# Interface mutations in a minibinder against an MJ1316 domain protein

The target is an MJ1316 RNA cyclic group end recognition domain-containing protein from *Aciduliprofundum*, possibly represented here by a single domain. Its binding site is formed mainly by strands and loops, and the starting design is a helical minibinder of 91 residues.

Target sequence: MVRKILNEYKWRQDRDFNLIEVHYIDRLSPRGYAILKGEDIEDMGDRFIFTKNGMIPYHRVIRILYDGKIIYEKTRGYHNKYSKKP

Starting binder sequence: DVRRAIRLIEDLVEEFIESGGMDERELFRALKRFFARAAREMGEEEFDEALMSERDMQKFVRYILKKREKKGDKRALRRFILRQLRFAFFN

A model of the two together, with the target as the first chain:
Amino acid sequence: MVRKILNEYKWRQDRDFNLIEVHYIDRLSPRGYAILKGEDIEDMGDRFIFTKNGMIPYHRVIRILYDGKIIYEKTRGYHNKYSKKP
Amino acid sequence: DVRRAIRLIEDLVEEFIESGGMDERELFRALKRFFARAAREMGEEEFDEALMSERDMQKFVRYILKKREKKGDKRALRRFILRQLRFAFFN
Repeated sequence: MVRKILNEYKWRQDRDFNLIEVHYIDRLSPRGYAILKGEDIEDMGDRFIFTKNGMIPYHRVIRILYDGKIIYEKTRGYHNKYSKKP
Repeated sequence: DVRRAIRLIEDLVEEFIESGGMDERELFRALKRFFARAAREMGEEEFDEALMSERDMQKFVRYILKKREKKGDKRALRRFILRQLRFAFFN
């Protein structure tokens, strides 16, 4: 699902991928998640996003925003401690 | 389990770094060999759930070689690779 959404926004001519923002679980972050901007995504594989600063598995993504609007949000069961409610 | 698989990859990458560096095809082939060995030792079901697809491995190899060009320091590159794998499978 996450891969499909990101690929769709990457390839559509009427979308600006630089407006994509990906929130993913990162226990080293004080708030429990980190933010990945679309401009920092270098490639997308089957299970991983490859970014300027590292690779991120799709299963750690909790939210995707486009132009400030939530377009994807993971169900709360895994990460309710640090995730915003929908 | 995933920790064993990561350790096997770490050994491979250390060997790669010590030998003066593998090219893209050598590193990819070595990674495939180690992932295949890990699958045999840990069970294909556990391996398939926890580790990279072949396409992910191809992309990872290119990604690592690109970062190697930037870092220049063998220790920094090794640490970077280890951090990525630990983050992907353990964090």

The site spans target residues Glu42 to Arg60, together with Tyr24 to Arg27. All structures and binding effects are computed, not measured. Mutations always refer to the binder, and each variant is built on and compared with the baseline, the best design up to that point.

## 1. D56N/Q84L

Predicted affinity for the target following D56N/Q84L, with the baseline as reference, decreases sharply. Binder Asp56, in helix 4, hydrogen-bonds to the backbone of target Asp46 and Arg47, while binder Gln84, in helix 5, bonds to the backbone of target Met55. Asparagine removes a negative charge close to Asp46 but gives up an acceptor oxygen, and leucine has no polar side chain. The variant cannot be placed reliably, so either change may be responsible.

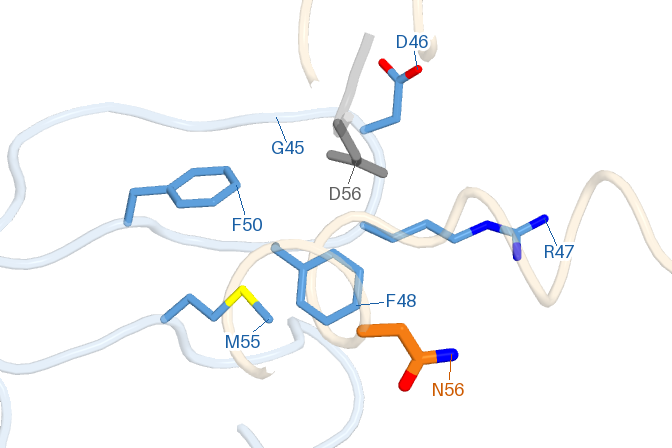
D56N (old side chain gray, new orange), overlaid on the baseline pose beside target Asp46, Arg47 and Phe48 (blue). Here and below, any dashes link polar atoms that lie close in one sampled model; the text follows the consensus of the predictions, so the two can differ.

## 2. S53A/A88Q

In the presence of S53A/A88Q, modelled binding appears greatly diminished. Binder Ser53, in a loop, hydrogen-bonds to target Asp46, and binder Ala88, in helix 5, rests against target Phe48. No dependable complex emerges. Removing the hydroxyl and placing a polar amide beside an aromatic ring are both plausible costs.

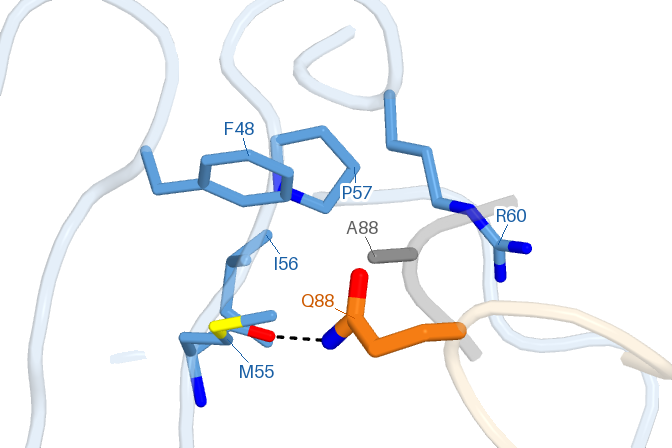
A88Q with target Phe48, Met55 and Pro57.

## 3. S53H/D56R/Y63V

Engineered into the baseline, S53H/D56R/Y63V is predicted to loosen binding severely, leaving the orientation uncertain. Binder Tyr63, in helix 4, covers target Phe50 and Gly54 and bonds to the backbone of Thr51 and Gly54, a reach valine probably cannot match. Histidine and arginine also replace the short polar side chains that engage the target's Asp46 loop.

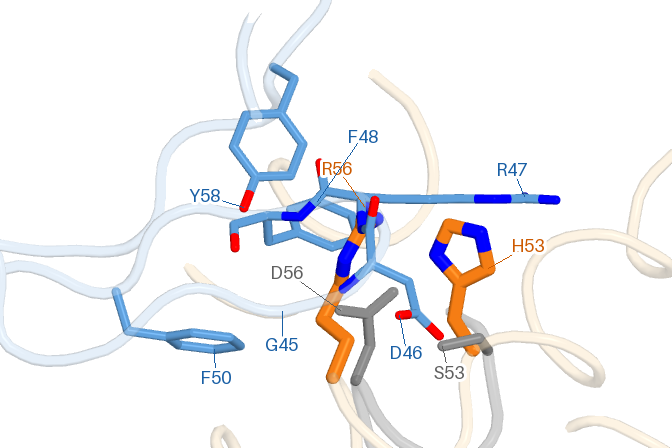
D56R and S53H, overlaid on the baseline pose near target Asp46, Arg47 and Phe48.

## 4. R55Y/D56A/Q84L

Computed affinity following R55Y/D56A/Q84L falls far below the baseline. Binder Arg55 lies against target Asp46, and tyrosine removes the complementary charge there. Neither alanine nor leucine can form side-chain hydrogen bonds with the target backbone. Without a trustworthy structure, these explanations remain tentative.

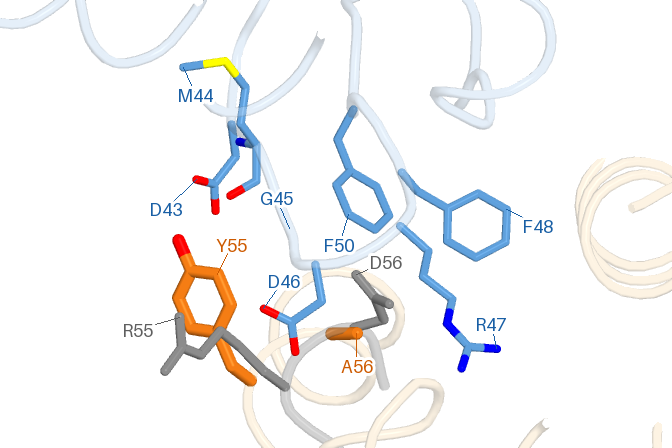
D56A and R55Y, overlaid on the baseline pose around target Gly45, Asp46 and Arg47.

## 5. D56K/F89L

With D56K/F89L present, predicted binding appears much weaker, and no clear binding mode is found. Lysine might seem a good partner for target Asp46, but it cannot accept hydrogen bonds from backbone amides as aspartate can, and it brings positive charge toward target Arg47. F89L also shrinks a side chain that touches target Phe48.

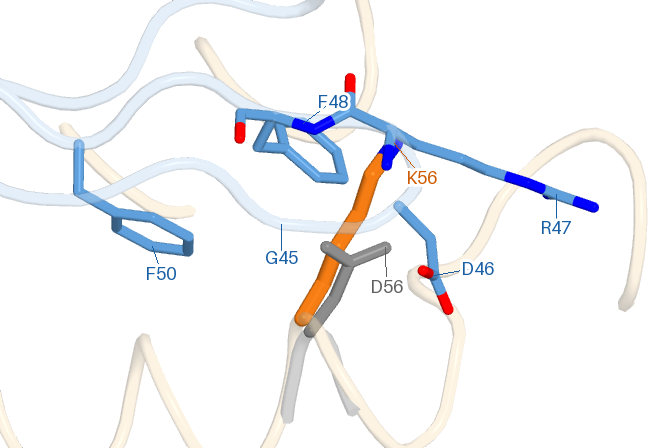
D56K, overlaid on the baseline pose next to target Asp46, Arg47 and Phe48.

## 6. E49K/D56G/K67H

Introduced into the baseline, E49K/D56G/K67H greatly loosens modelled binding. Binder Glu49 has no persistent target contact, whereas binder Lys67 forms a salt bridge with target Glu42 and bonds to the backbone of Lys52. Histidine is shorter and mostly neutral, and glycine removes the Asp56 side chain while probably destabilizing helix 4. The new contacts cannot be assigned.

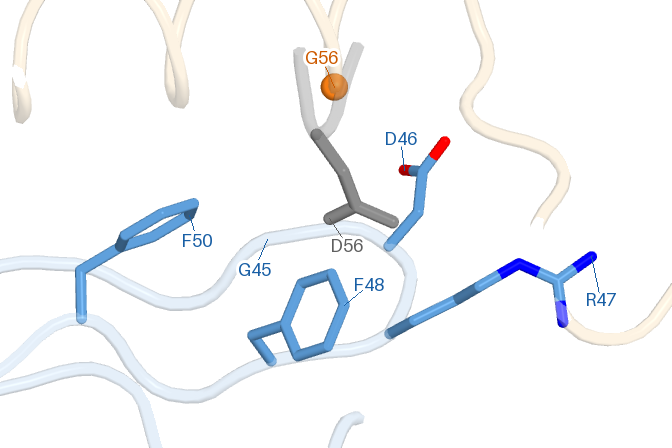
D56G with target Gly45, Asp46 and Arg47.

## 7. Q84M/F90Y

Predicted affinity following Q84M/F90Y decreases relative to the baseline. Methionine approximates the size of binder Gln84 but lacks its amide, so the bond to the backbone of target Met55 is probably lost. Binder Phe90 only grazes target Arg60, and with the complex poorly defined, the effect of the added hydroxyl is unknown.

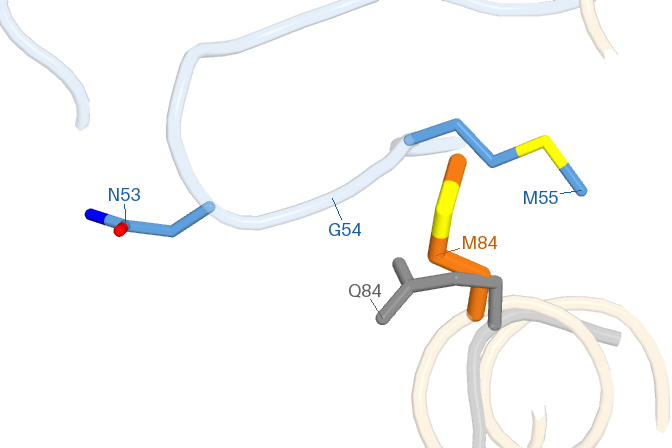
Q84M beside target Asn53, Gly54 and Met55.

## 8. Y63W/K71F/Q84N

In the presence of Y63W/K71F/Q84N, computed binding appears enhanced. Binder Trp63 retains the contacts with target Phe50 and Gly54 and the bond to the Thr51 backbone. It loses the bond to Gly54, but reaches Met55 and hydrogen-bonds to Glu42. The larger ring plausibly covers this nonpolar patch more fully.

Binder Asn84 keeps the bond to the Met55 backbone with a shorter amide, and binder position 71 remains without a steady target contact. No mutation is isolated, and all three enter the baseline.

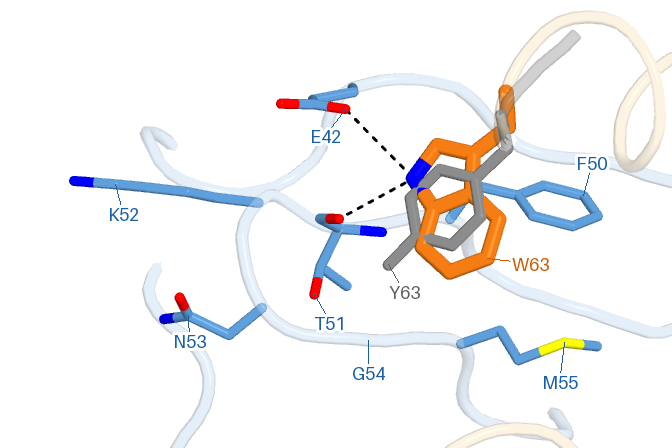
Y63W among target Glu42, Phe50, Thr51, Gly54 and Met55.

## 9. L51A/K66R/A88L

Engineered into the baseline, L51A/K66R/A88L is predicted to tighten binding. Binder Leu88 adds target Pro57 to the Phe48 and Met55 contacts made by alanine, and gains a backbone hydrogen bond to Arg60, suggesting that there was hydrophobic space to fill. Binder Ala51 preserves a backbone bond to target Arg47, and binder Arg66 brushes target Glu42.

Elsewhere, binder Glu49 and Arg83 gain hydrogen bonds to target His59 and Asn53, respectively, while binder Phe89 leaves target Phe48. The credit cannot be divided, and all three mutations are carried forward.

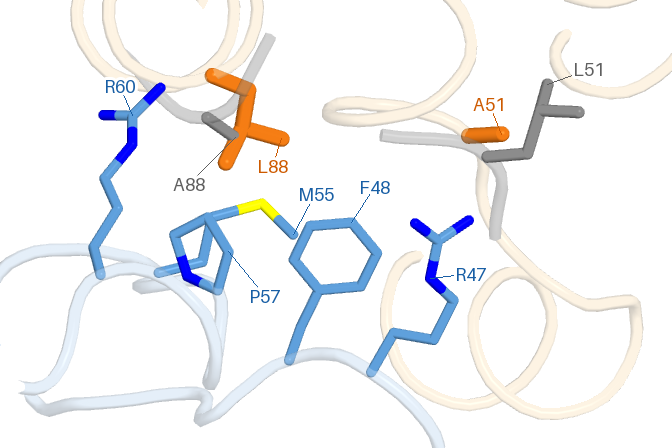
A88L and L51A with target Arg47, Phe48, Met55, Pro57 and Arg60.

## 10. M52I/S53R/R55K

Modelled affinity following M52I/S53R/R55K drops steeply from the baseline. Binder Ile52 loses methionine's contacts with target Phe48 and Met55, perhaps because it is shorter and branched. Binder Arg53 no longer makes serine's hydrogen bond to target Asp46, and binder Lys55 trades a salt bridge with Asp46 for a position near the like charge of target Arg3. Backbone bonds from binder Asp48, Glu49 and Ala51 also disappear, suggesting that this whole segment loosens.

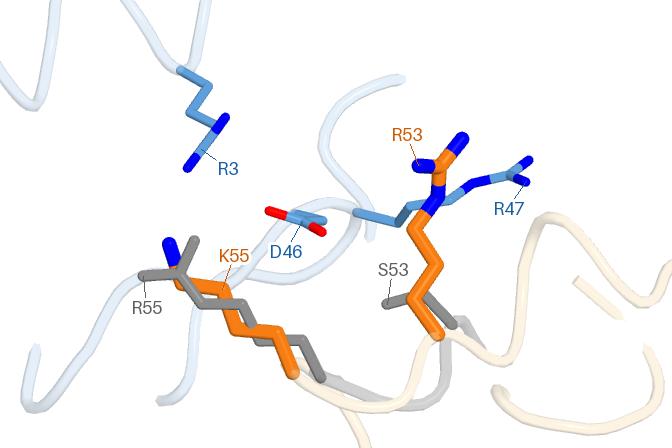
S53R and R55K near target Arg3, Asp46 and Arg47.

## 11. F60H/F80W/L88V

With F60H/F80W/L88V in place, predicted binding appears strongly diminished, and the binder's position is unresolved. Binder Phe60 sits against target Phe50 and Met55, a nonpolar surface that probably suits histidine less well. Valine has less reach than binder Leu88, while tryptophan adds bulk where binder Phe80 meets target Asn53.

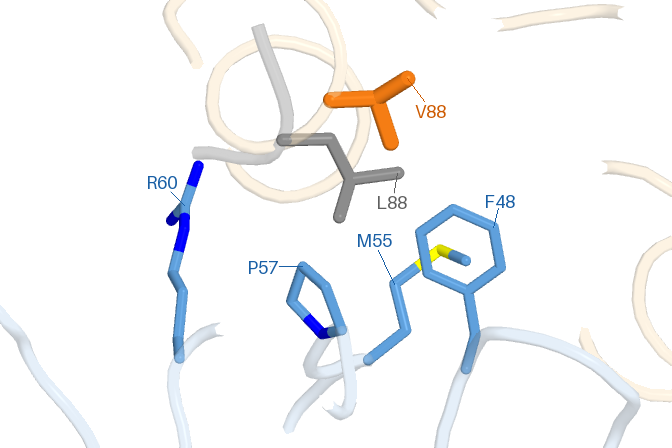
L88V, overlaid on the baseline pose by target Phe48, Met55 and Pro57.

## 12. E49D/F60L/N84Q

Added to the baseline, E49D/F60L/N84Q substantially loosens computed binding. Binder Asp49 loses glutamate's contact with target His59, and binder Leu60 still touches target Phe50 and Met55, although binder Trp63 slips off Met55. Binder Gln84 fails to bond to the Met55 backbone. Because glutamine makes that bond in the starting design, the loss probably depends on the surrounding residues.

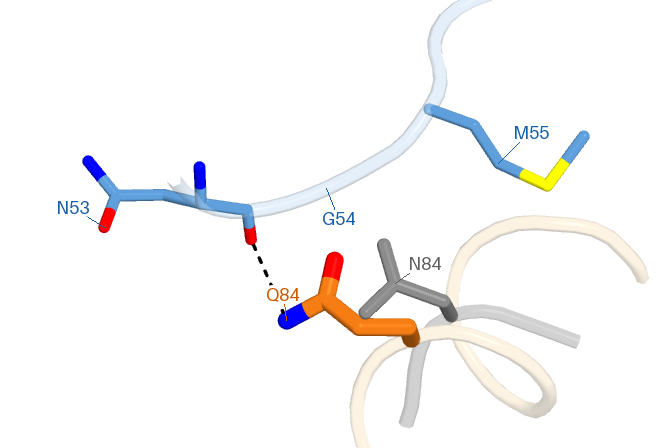
N84Q next to target Asn53, Gly54 and Met55.

## 13. R55H/F60L/L88M

Predicted affinity following R55H/F60L/L88M is far lower than that of the baseline. Binder His55 touches target Asp46 without a salt bridge. Binder Met88 keeps only target Met55, losing Phe48, Pro57 and the backbone bond to Arg60. Binder Leu60 retains its partners, yet Trp63 again parts from Met55, so the Phe60 ring may help position its neighbor.

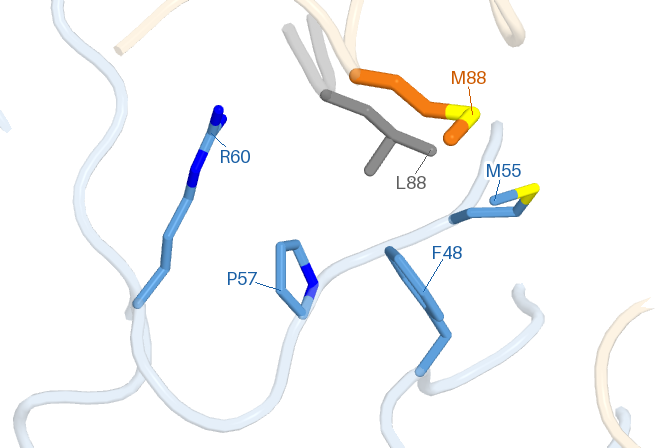
L88M with target Phe48, Met55, Pro57 and Arg60.

## 14. D56E/F60A/L88F

In the presence of D56E/F60A/L88F, modelled binding appears greatly reduced, with no credible arrangement of the complex. Glutamate keeps the charge of binder Asp56, but its extra methylene may misalign the bonds to the target backbone. Alanine probably leaves a gap over target Phe50 and Met55, and phenylalanine may crowd the space that binder Leu88 occupies.

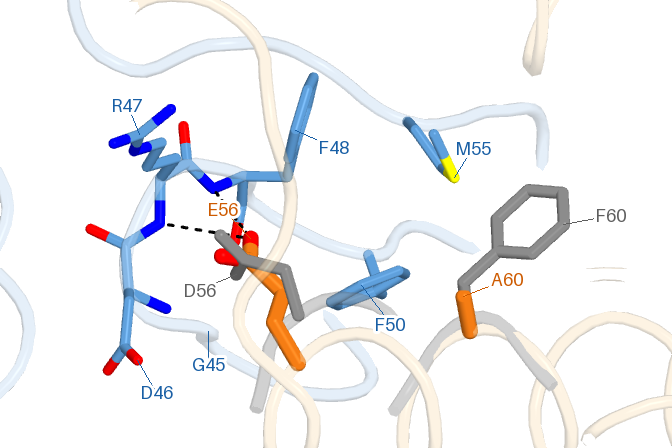
D56E and F60A facing target Asp46, Arg47, Phe50 and Met55.

## 15. D56N/W63R

Engineered into the baseline, D56N/W63R is expected to weaken binding drastically. Arginine could pair with target Glu42, but it replaces the broad ring that covers target Phe50, Gly54 and Met55. Asparagine again alters the hydrogen-bonding group at binder position 56. The resulting structure is too uncertain to separate these effects.

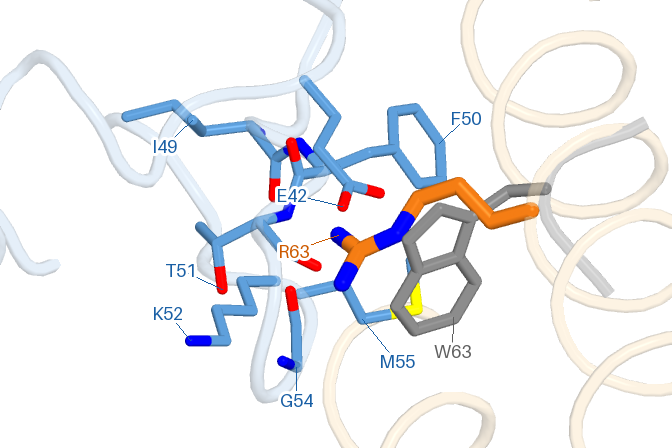
W63R, overlaid on the baseline pose among target Glu42, Phe50 and Met55.

## 16. E49H/D56N/K67M

Computed affinity following E49H/D56N/K67M decreases sharply against the baseline, again without a settled orientation. Methionine cannot reproduce the salt bridge between binder Lys67 and target Glu42, and histidine changes the residue that meets target His59. Every variant lacking binder Asp56 fares much worse, which implicates its short carboxylate, although it is never mutated alone.

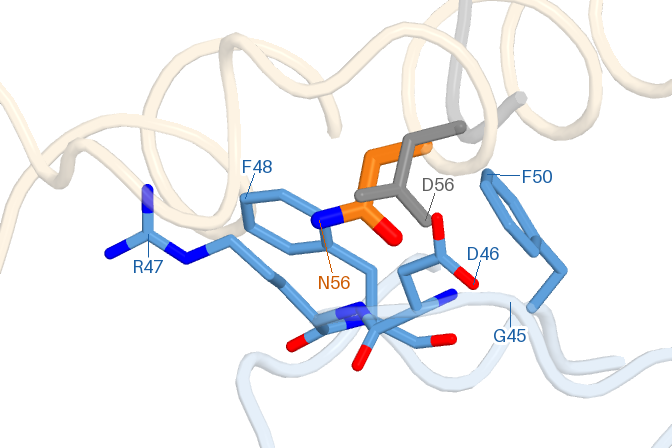
D56N, overlaid on the baseline pose alongside target Asp46, Arg47 and Phe48.

## 17. A50V/K59L

With A50V/K59L present, predicted binding appears enhanced. Binder Val50, like alanine, only skims target Phe48. Binder Leu59 gives up lysine's salt bridge with target Asp43 and its contacts with Met44 and Gly45, but stays against Asp43 and Phe50, where a nonpolar side chain may suit the ring.

Binder Arg66 now pairs with Asp43, possibly compensating. Binder Asp48 gains a salt bridge with target Arg47 and binder Leu85 reaches target Met55, while Trp63 loses its bond to Glu42. Both mutations are retained, their separate contributions unknown.

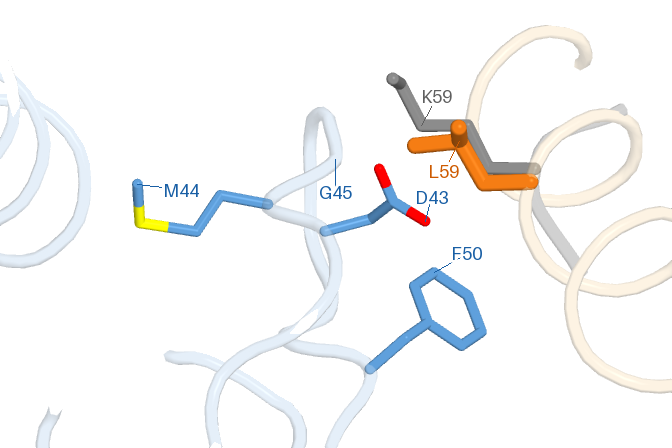
K59L with target Asp43, Met44, Gly45 and Phe50.

## Final design and interface preferences

Variant 17 is the best design overall, combining A50V/L51A/K59L/Y63W/K66R/K71F/Q84N/A88L. Its interface is modelled with confidence, and its predicted binding is far better than that of the starting design.

Final binder sequence: DVRRAIRLIEDLVEEFIESGGMDERELFRALKRFFARAAREMGEEEFDEVAMSERDMQLFVRWILRKREKFGDKRALRRFILRNLRFLFFN

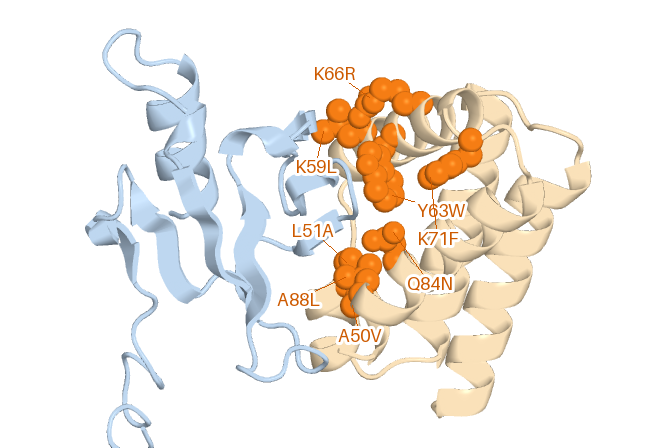
The final complex, with the target pale blue, the binder pale orange and side chains that differ from the start as orange spheres.

The predictions favor hydrophobic coverage of target Phe48, Phe50, Met55 and Pro57, supplied by binder Met52, Leu59, aromatic Phe60 and Trp63, and leucines at 85 and 88. Binder Phe87 extends this surface to target Tyr24.

At the target's Asp46 loop, they favor a short carboxylate at binder position 56, despite the nearby like charge, supported by Ser53 and Arg55. Binder Arg66 and Lys67 complement target Glu42 and Asp43, and binder Asp48 complements target Arg47. An amide at binder position 84 accompanies each improvement, although Asn84 has no steady contact in the final model.

Because mutations are tested in groups, these preferences remain inferences. The predictions argue against replacing Asp56, even conservatively, shrinking the aromatic side chains at 60 and 63, exchanging Leu88 for valine, methionine or phenylalanine, or removing the polar groups that engage target Asp46 and Glu42.